A tryptophan on one helix is the landmark of this site on a MarR family transcriptional regulator from Rhodobacterales. The binder was a 120-residue nanobody. All structures and binding changes here came from computation, and none was seen in an experiment.

Target: MNPAPDALGRLIFEVLRTAAALDERGAELVAPLGLTPARWQVLSTLEFLESPETVSGLARRLSLTRQSVQRVVNDLEAAGLVEMRDNPSDRRARLATPTTSGRKLAQDADALRRPWTVELAQGLNDEQLRIAVECLAKLRNRLDGARQMPPEGFQPFRDKLGET

Starting nanobody: QVQLQESGGGLVQPGGSLRLSCAASGLTSSRYDTSWYRQAPGKERELVATTYYDDGLTQYADSVKGRFTISRDNAKNTVSLQMNSLKPEDTAVYYCNLVKTSFFNYAEYWGQGTQVTVSS

Modelled complex:
Amino acid sequence: MNPAPDALGRLIFEVLRTAAALDERGAELVAPLGLTPARWQVLSTLEFLESPETVSGLARRLSLTRQSVQRVVNDLEAAGLVEMRDNPSDRRARLATPTTSGRKLAQDADALRRPWTVELAQGLNDEQLRIAVECLAKLRNRLDGARQMPPEGFQPFRDKLGET
Amino acid sequence: QVQLQESGGGLVQPGGSLRLSCAASGLTSSRYDTSWYRQAPGKERELVATTYYDDGLTQYADSVKGRFTISRDNAKNTVSLQMNSLKPEDTAVYYCNLVKTSFFNYAEYWGQGTQVTVSS
């Protein structure tokens, strides 16, 4: 009889299933706004940020390929939801920022999302959530090997290379 | 470019009071949670107090309840920690921390810290 999976293996299984379920339910949530999951993710991220961002910066933040992010940004620009601007710090890497319509659409999507995530949280307590977040953040940092430095505006305490 | 600047640290006698302040620049909104952490020599950094953006709830470490009060001023984009009845064990570097979250995103900001020393 094989031993049961270790506690980490059980956690990884739940994370993968939860992420897939959140993606599927999120797609259903924003479909009436004409958003795909990819457009929603990129547009809402641009609305979240304090300043315009490069496609490479977005890809790094979202753990997506630069090519897939570029395709979505191009789609959003063609839809009038995002605009590209010259980057005074690096002419080779233009900056994306949401348009007024893009911000409105991102805000409308977030207005749909908020009551849904409130319902998801029923039956959970704050301590369970804090422990789960702490655990998952530690795992993600080890997987990233501290090579995923925050964008400008973060104050990192130090670099750590993960041992995995 | 987000920057946090703490101020108000210093040397104070036991039983005294200090007010720490954290000024944030480079933020486009006040939609963030704010915390104070402290780190004493030879100890790990510990959470002292938090105030949450959405409902204004505050929470405190047991060791400071009733003595410390966290507050925020959205008009000035500042967060303060009023520290009363200070004890030698409150001696530490105090750090301001801001957290902004959304469905897809997380950002966390830290100040450089301000020294608080409680000694006779």

Numbering is sequential along each chain, with no antibody scheme. Initially, the nanobody's CDR3 lay across the target's W40, T45 and F48, while CDR1 met the target's E50. Each step mutated the incumbent, meaning the best nanobody so far.

Step 1 combined S29G in CDR1, Y52F in CDR2 and Y106P in CDR3. S29 had grazed the target's E50 and Y106 its F48, while Y52 had no steady partner. The modelled interface deteriorated sharply, leaving no reliable pose. Proline restricts the backbone and may have distorted CDR3, although it was not tested alone.

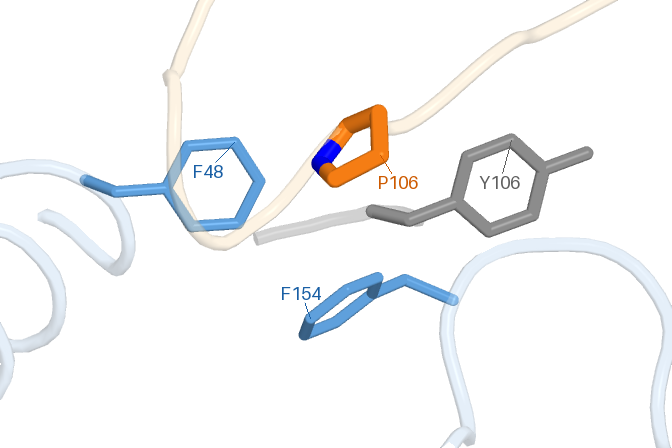
Y106P near target F48 and F154, with the old side chain gray, the new one orange and target residues blue. Here and below, any dashes link polar atoms that lie close in one sampled model; the description keeps to bonds found in a majority of the models.

Step 2 joined Y106P to F103I and F104I. F103 had packed against target W40, R113, W116 and T117, and F104 against W40 and Q41. The calculation strongly disfavored this variant and could not place it confidently. Isoleucines probably cover tryptophans less well than flat rings do, but the proline was again a suspect.

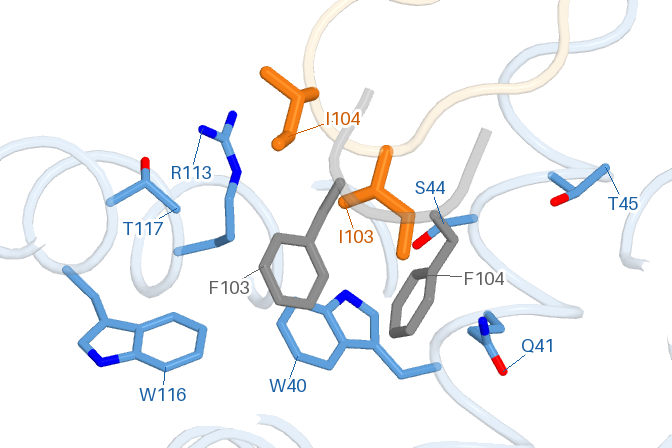
F103I and F104I with target W40, Q41, R113 and W116.

Step 3 brought L27P, S102L and N105T. L27 had brushed target E50, S102 had rested on F48, and N105 had hydrogen-bonded to T45 while packing on T45 and F48. Much weaker binding was predicted, with no dependable pose. Losing the asparagine's hydrogen bond or stiffening CDR1 could have been responsible.

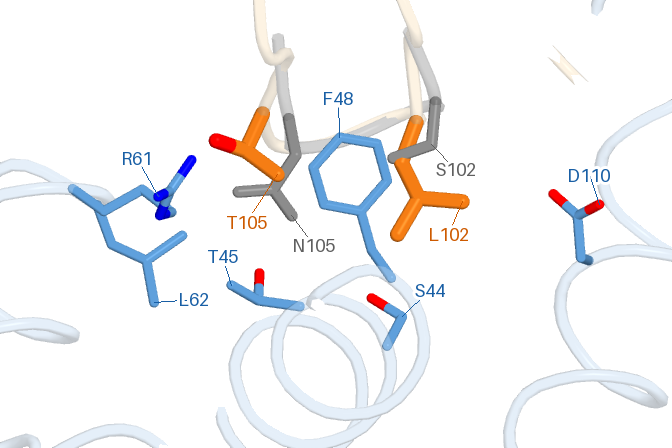
N105T and S102L around target S44, T45 and F48.

Step 4 made D54F, L57S and Q59D in CDR2, where none of the original residues had steady target contact. The modelled interface improved, and this became the incumbent. The pose shifted, F54 packed on target R114, and the binder's N105 gained a hydrogen bond to target R61. S57 and D59 found no partners. A ring against an arginine is a plausible source of the gain, though the mutations were not separated.

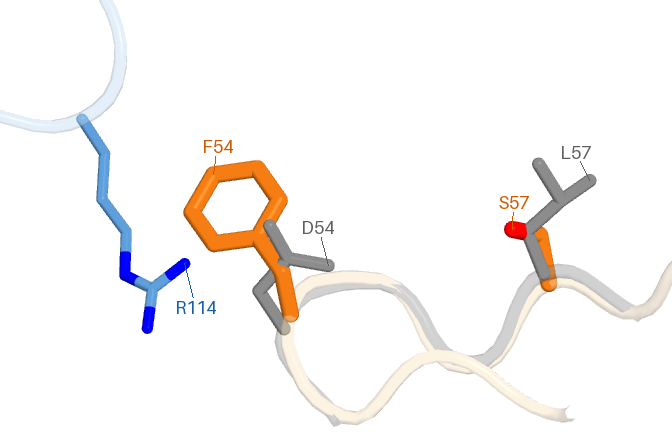
D54F and L57S with target R114, the old binder overlaid on the new pose.

Step 5 tried R31E and N105E. In the incumbent, R31 formed salt bridges with target E47 and D110, and N105 hydrogen-bonded to T45 and R61. The pair was predicted to diminish binding. E31 and E105 made salt bridges to target R114 and R61, respectively, but E31 sat near the two acids and the T45 hydrogen bond disappeared. Those costs apparently outweighed the new charge pairs.

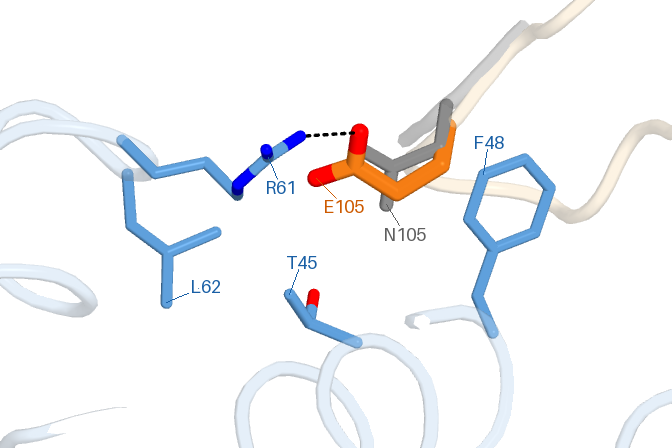
N105E among target T45, F48 and R61, the old binder overlaid on the new pose.

Step 6 paired Y53H with N105G. Y53 had only skimmed target R114, whereas N105 engaged T45, F48 and R61. These mutations were predicted to be very harmful, and no trustworthy pose emerged. Glycine seems the likelier cause, since it removes a well-connected side chain and loosens the loop.

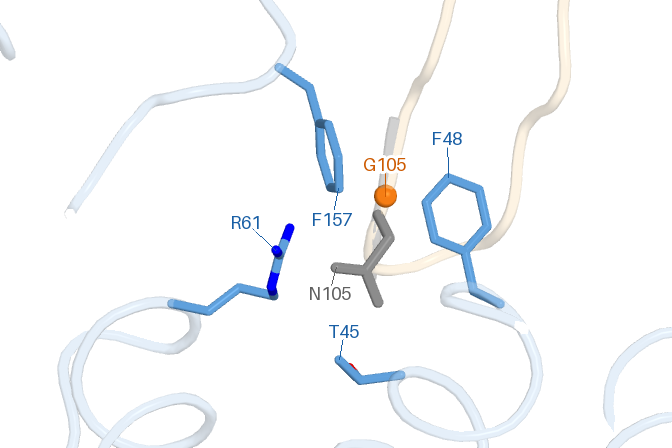
N105G beside target T45, F48 and R61.

Step 7 introduced L27I, S102N and F104Y, whose predecessors had grazed target E50, packed on F48, and packed on W40 and Q41, respectively. The variant was predicted to bind more tightly and replaced the incumbent. In a shifted pose, N102 hydrogen-bonded to the backbone of target S44, Y104 kept the ring's contacts, and I27 still only grazed E50. The binder's S29 gained a backbone hydrogen bond to E50, while its T28 stopped packing there. The new hydrogen bonds may explain the benefit.

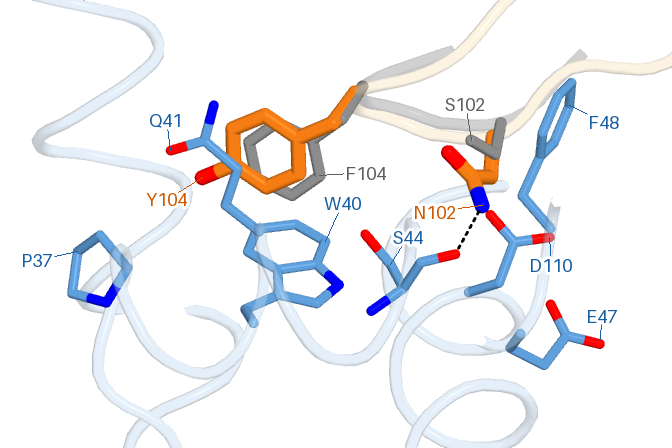
F104Y and S102N with target W40, Q41, S44 and F48.

Step 8 comprised S30N, F103R and the reversion Y104F. S30 had no steady partner, F103 now lay against target L22, W40, R113 and W116, and Y104 against W40 and Q41. The calculation disfavored the change. R103 hydrogen-bonded to the L22 backbone and still packed on W40 and R113, but no longer on L22 or W116. With contacts at 30 and 104 unchanged, replacing a ring with a charge in this largely hydrophobic pocket was the likeliest cost.

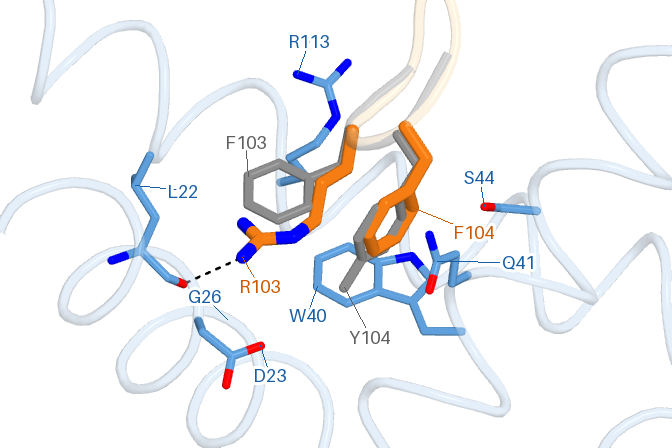
F103R and Y104F near target L22, W40, Q41 and R113.

Step 9 made Y52G and Y106F. Y52 lacked steady target contact, and Y106 lightly touched target F48. The pair was predicted to boost binding and was carried forward. G52 remained without a partner, and F106 merely brushed F48 and R61. The binder's V2 and T28 gained packing on target E50, while S29 lost its bond there. The mutated residues' contacts do not explain the gain, which may have been indirect.

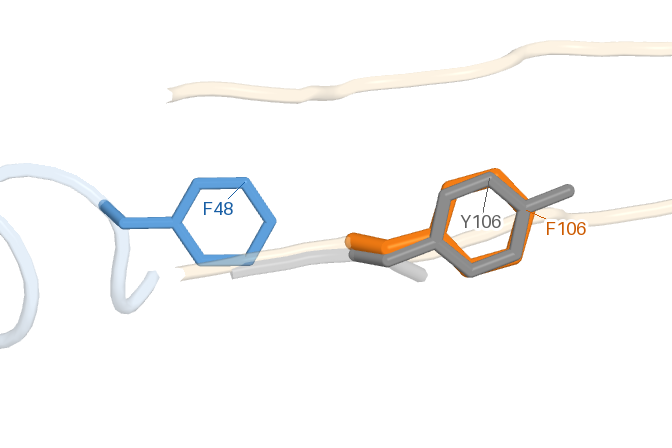
Y106F next to target F48.

Step 10 combined K100N, N102Q and F103L. K100 had formed a salt bridge with target E50, packed on F48 and hydrogen-bonded to its backbone. N102 held the S44 backbone, and F103 occupied the tryptophan pocket. The modelled interface deteriorated greatly. The pose moved, N100 kept only the F48 packing, L103 lost L22 and W116, and the binder's T28 lost its hydrogen bonds to E50. Q102 added a bond to target E47, and the binder's D33 and T101 found new partners, but these evidently could not offset two weakened anchors.

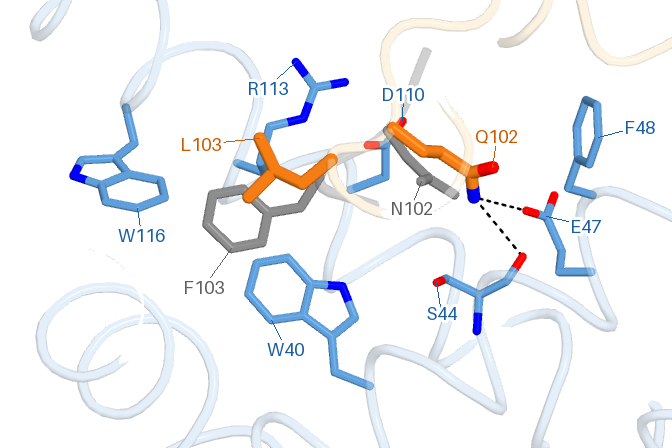
F103L and N102Q with target W40, S44, E47, R113 and W116.

Step 11 tested I27L, N105V and F106L. I27 by now packed on target E50, N105 bonded to T45 and R61, and F106 skimmed F48 and R61. The variant was predicted to bind far more weakly. V105 still packed on T45 and F48 but made neither hydrogen bond, L27 left E50, and L106 only grazed F48. This suggests that packing alone was insufficient at 105, although the looser hold on E50 may have contributed.

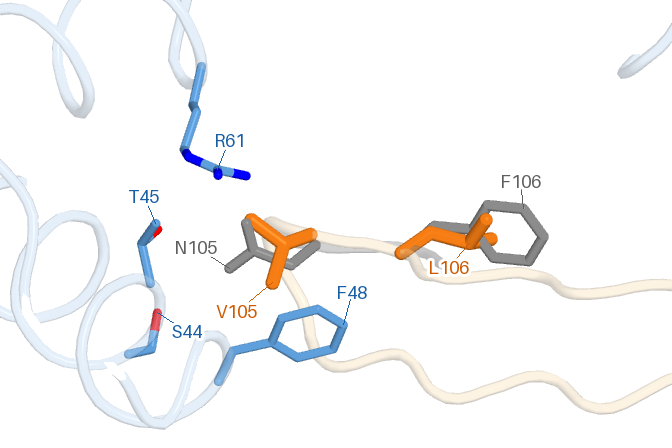
N105V and F106L near target T45, F48 and R61.

Step 12 made the conservative swaps K100R and T101S. K100 bridged target F48 and E50, while T101 lightly touched F48, D110, R113 and R114. The swaps were predicted to be harmful. R100 kept the lysine's interactions and added packing on E50, but the binder's V2 and T28 lost theirs, and S101 no longer reached R114. Perhaps the bulkier arginine crowded its neighbors away from E50.

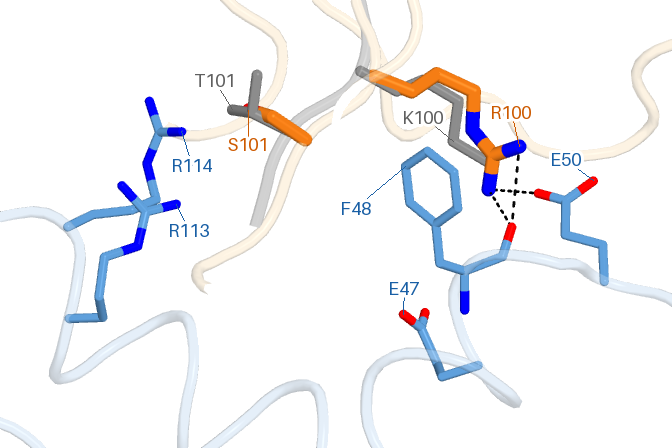
K100R and T101S among target F48, E50, R113 and R114.

Step 13 introduced N102E and F103E, replacing the residue bonded to the target's S44 backbone and the ring in the tryptophan pocket. The calculation heavily disfavored the result and settled on no credible pose. Burying a carboxylate against tryptophans is costly, and target E47 may also have repelled E102.

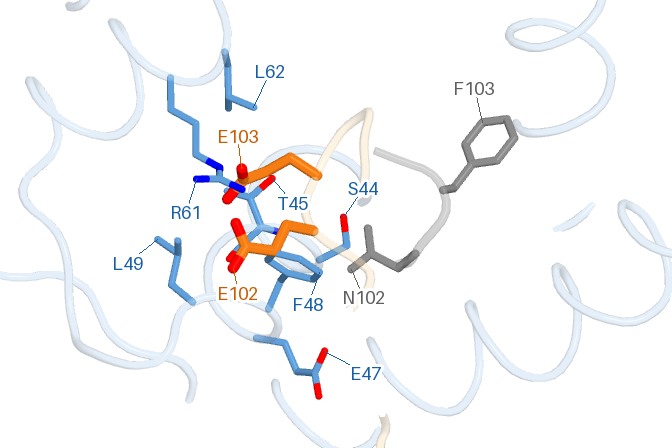
F103E and N102E with target S44, T45, E47 and F48, the variant overlaid on the incumbent's pose.

Step 14 combined S29D, D33Q and F103L. S29 had grazed target E50, D33 had grazed R114, and F103 had its usual pocket. A large drop in binding was predicted. The pose shifted, D29 lay near the like-charged E50, Q33 had no steady partner, and the binder's K100 lost its bond to the F48 backbone. L103 again missed L22 and W116, suggesting that leucine was too small, with charge repulsion probably adding to the damage.

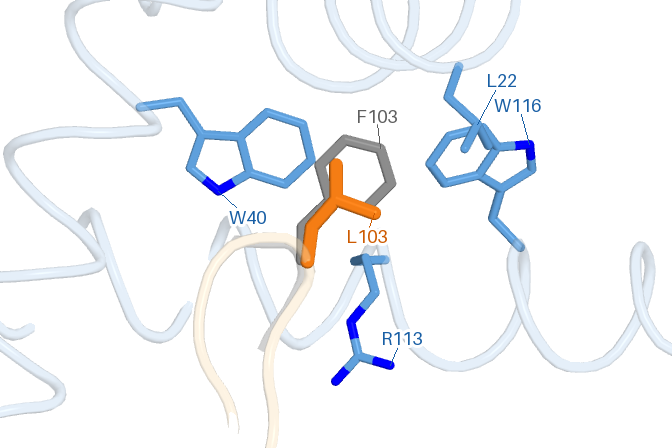
F103L with target L22, W40, R113 and W116.

Step 15 changed CDR1 through G26F, I27N and R31Y. G26 had brushed target E50, I27 had packed on it, and R31 now rested on Q107. The modelled interface deteriorated. Y31 packed on and hydrogen-bonded to target E47, but F26 and N27 only grazed E50. Lost isoleucine packing or lost glycine flexibility may have outweighed the new bond.

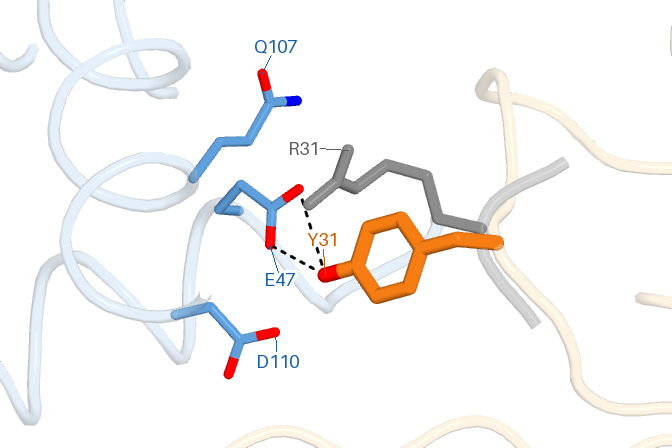
R31Y near target E47, Q107 and D110.

The best design was therefore the one from step 9, carrying L27I, Y52G, D54F, L57S, Q59D, S102N, F104Y and Y106F. It had a confidently modelled interface and was predicted to bind far more tightly than the starting nanobody.

Final nanobody: QVQLQESGGGLVQPGGSLRLSCAASGITSSRYDTSWYRQAPGKERELVATTGYFDGSTDYADSVKGRFTISRDNAKNTVSLQMNSLKPEDTAVYYCNLVKTNFYNFAEYWGQGTQVTVSS

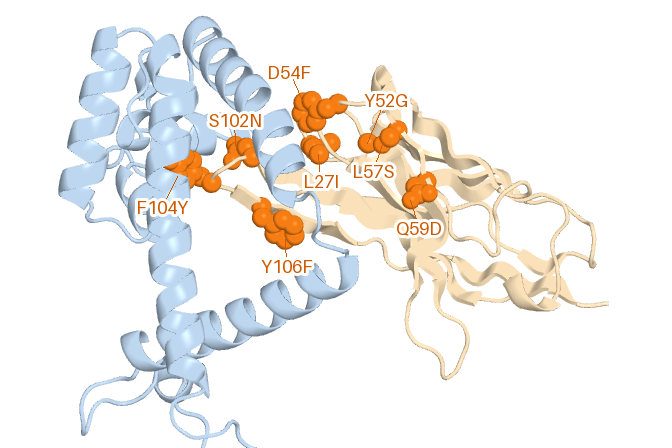
The final complex, with the target pale blue, the binder pale orange and side chains that differ from the start as orange spheres.

Since mutations always came in groups, the lessons for individual positions are inferences. The predictions favor an aromatic pair in the binder's CDR3: F103 against target L22, W40, R113 and W116, and Y104 against W40 and Q41. Beside them, they favor neutral amides, with N102 bonding to the target's S44 backbone and N105 to T45 and R61. The binder's K100 ties target F48 to E50, which is further held by the binder's V2, I27 and T28, while its F54 covers target R114.

The calculation disfavored variants with aliphatic or charged residues at binder position 103, any tested replacement of N105 or K100, prolines at 27 or 106, or acids near target E47, E50 and D110. It generally preferred keeping the central rings and hydrogen bonds to trading them for new salt bridges.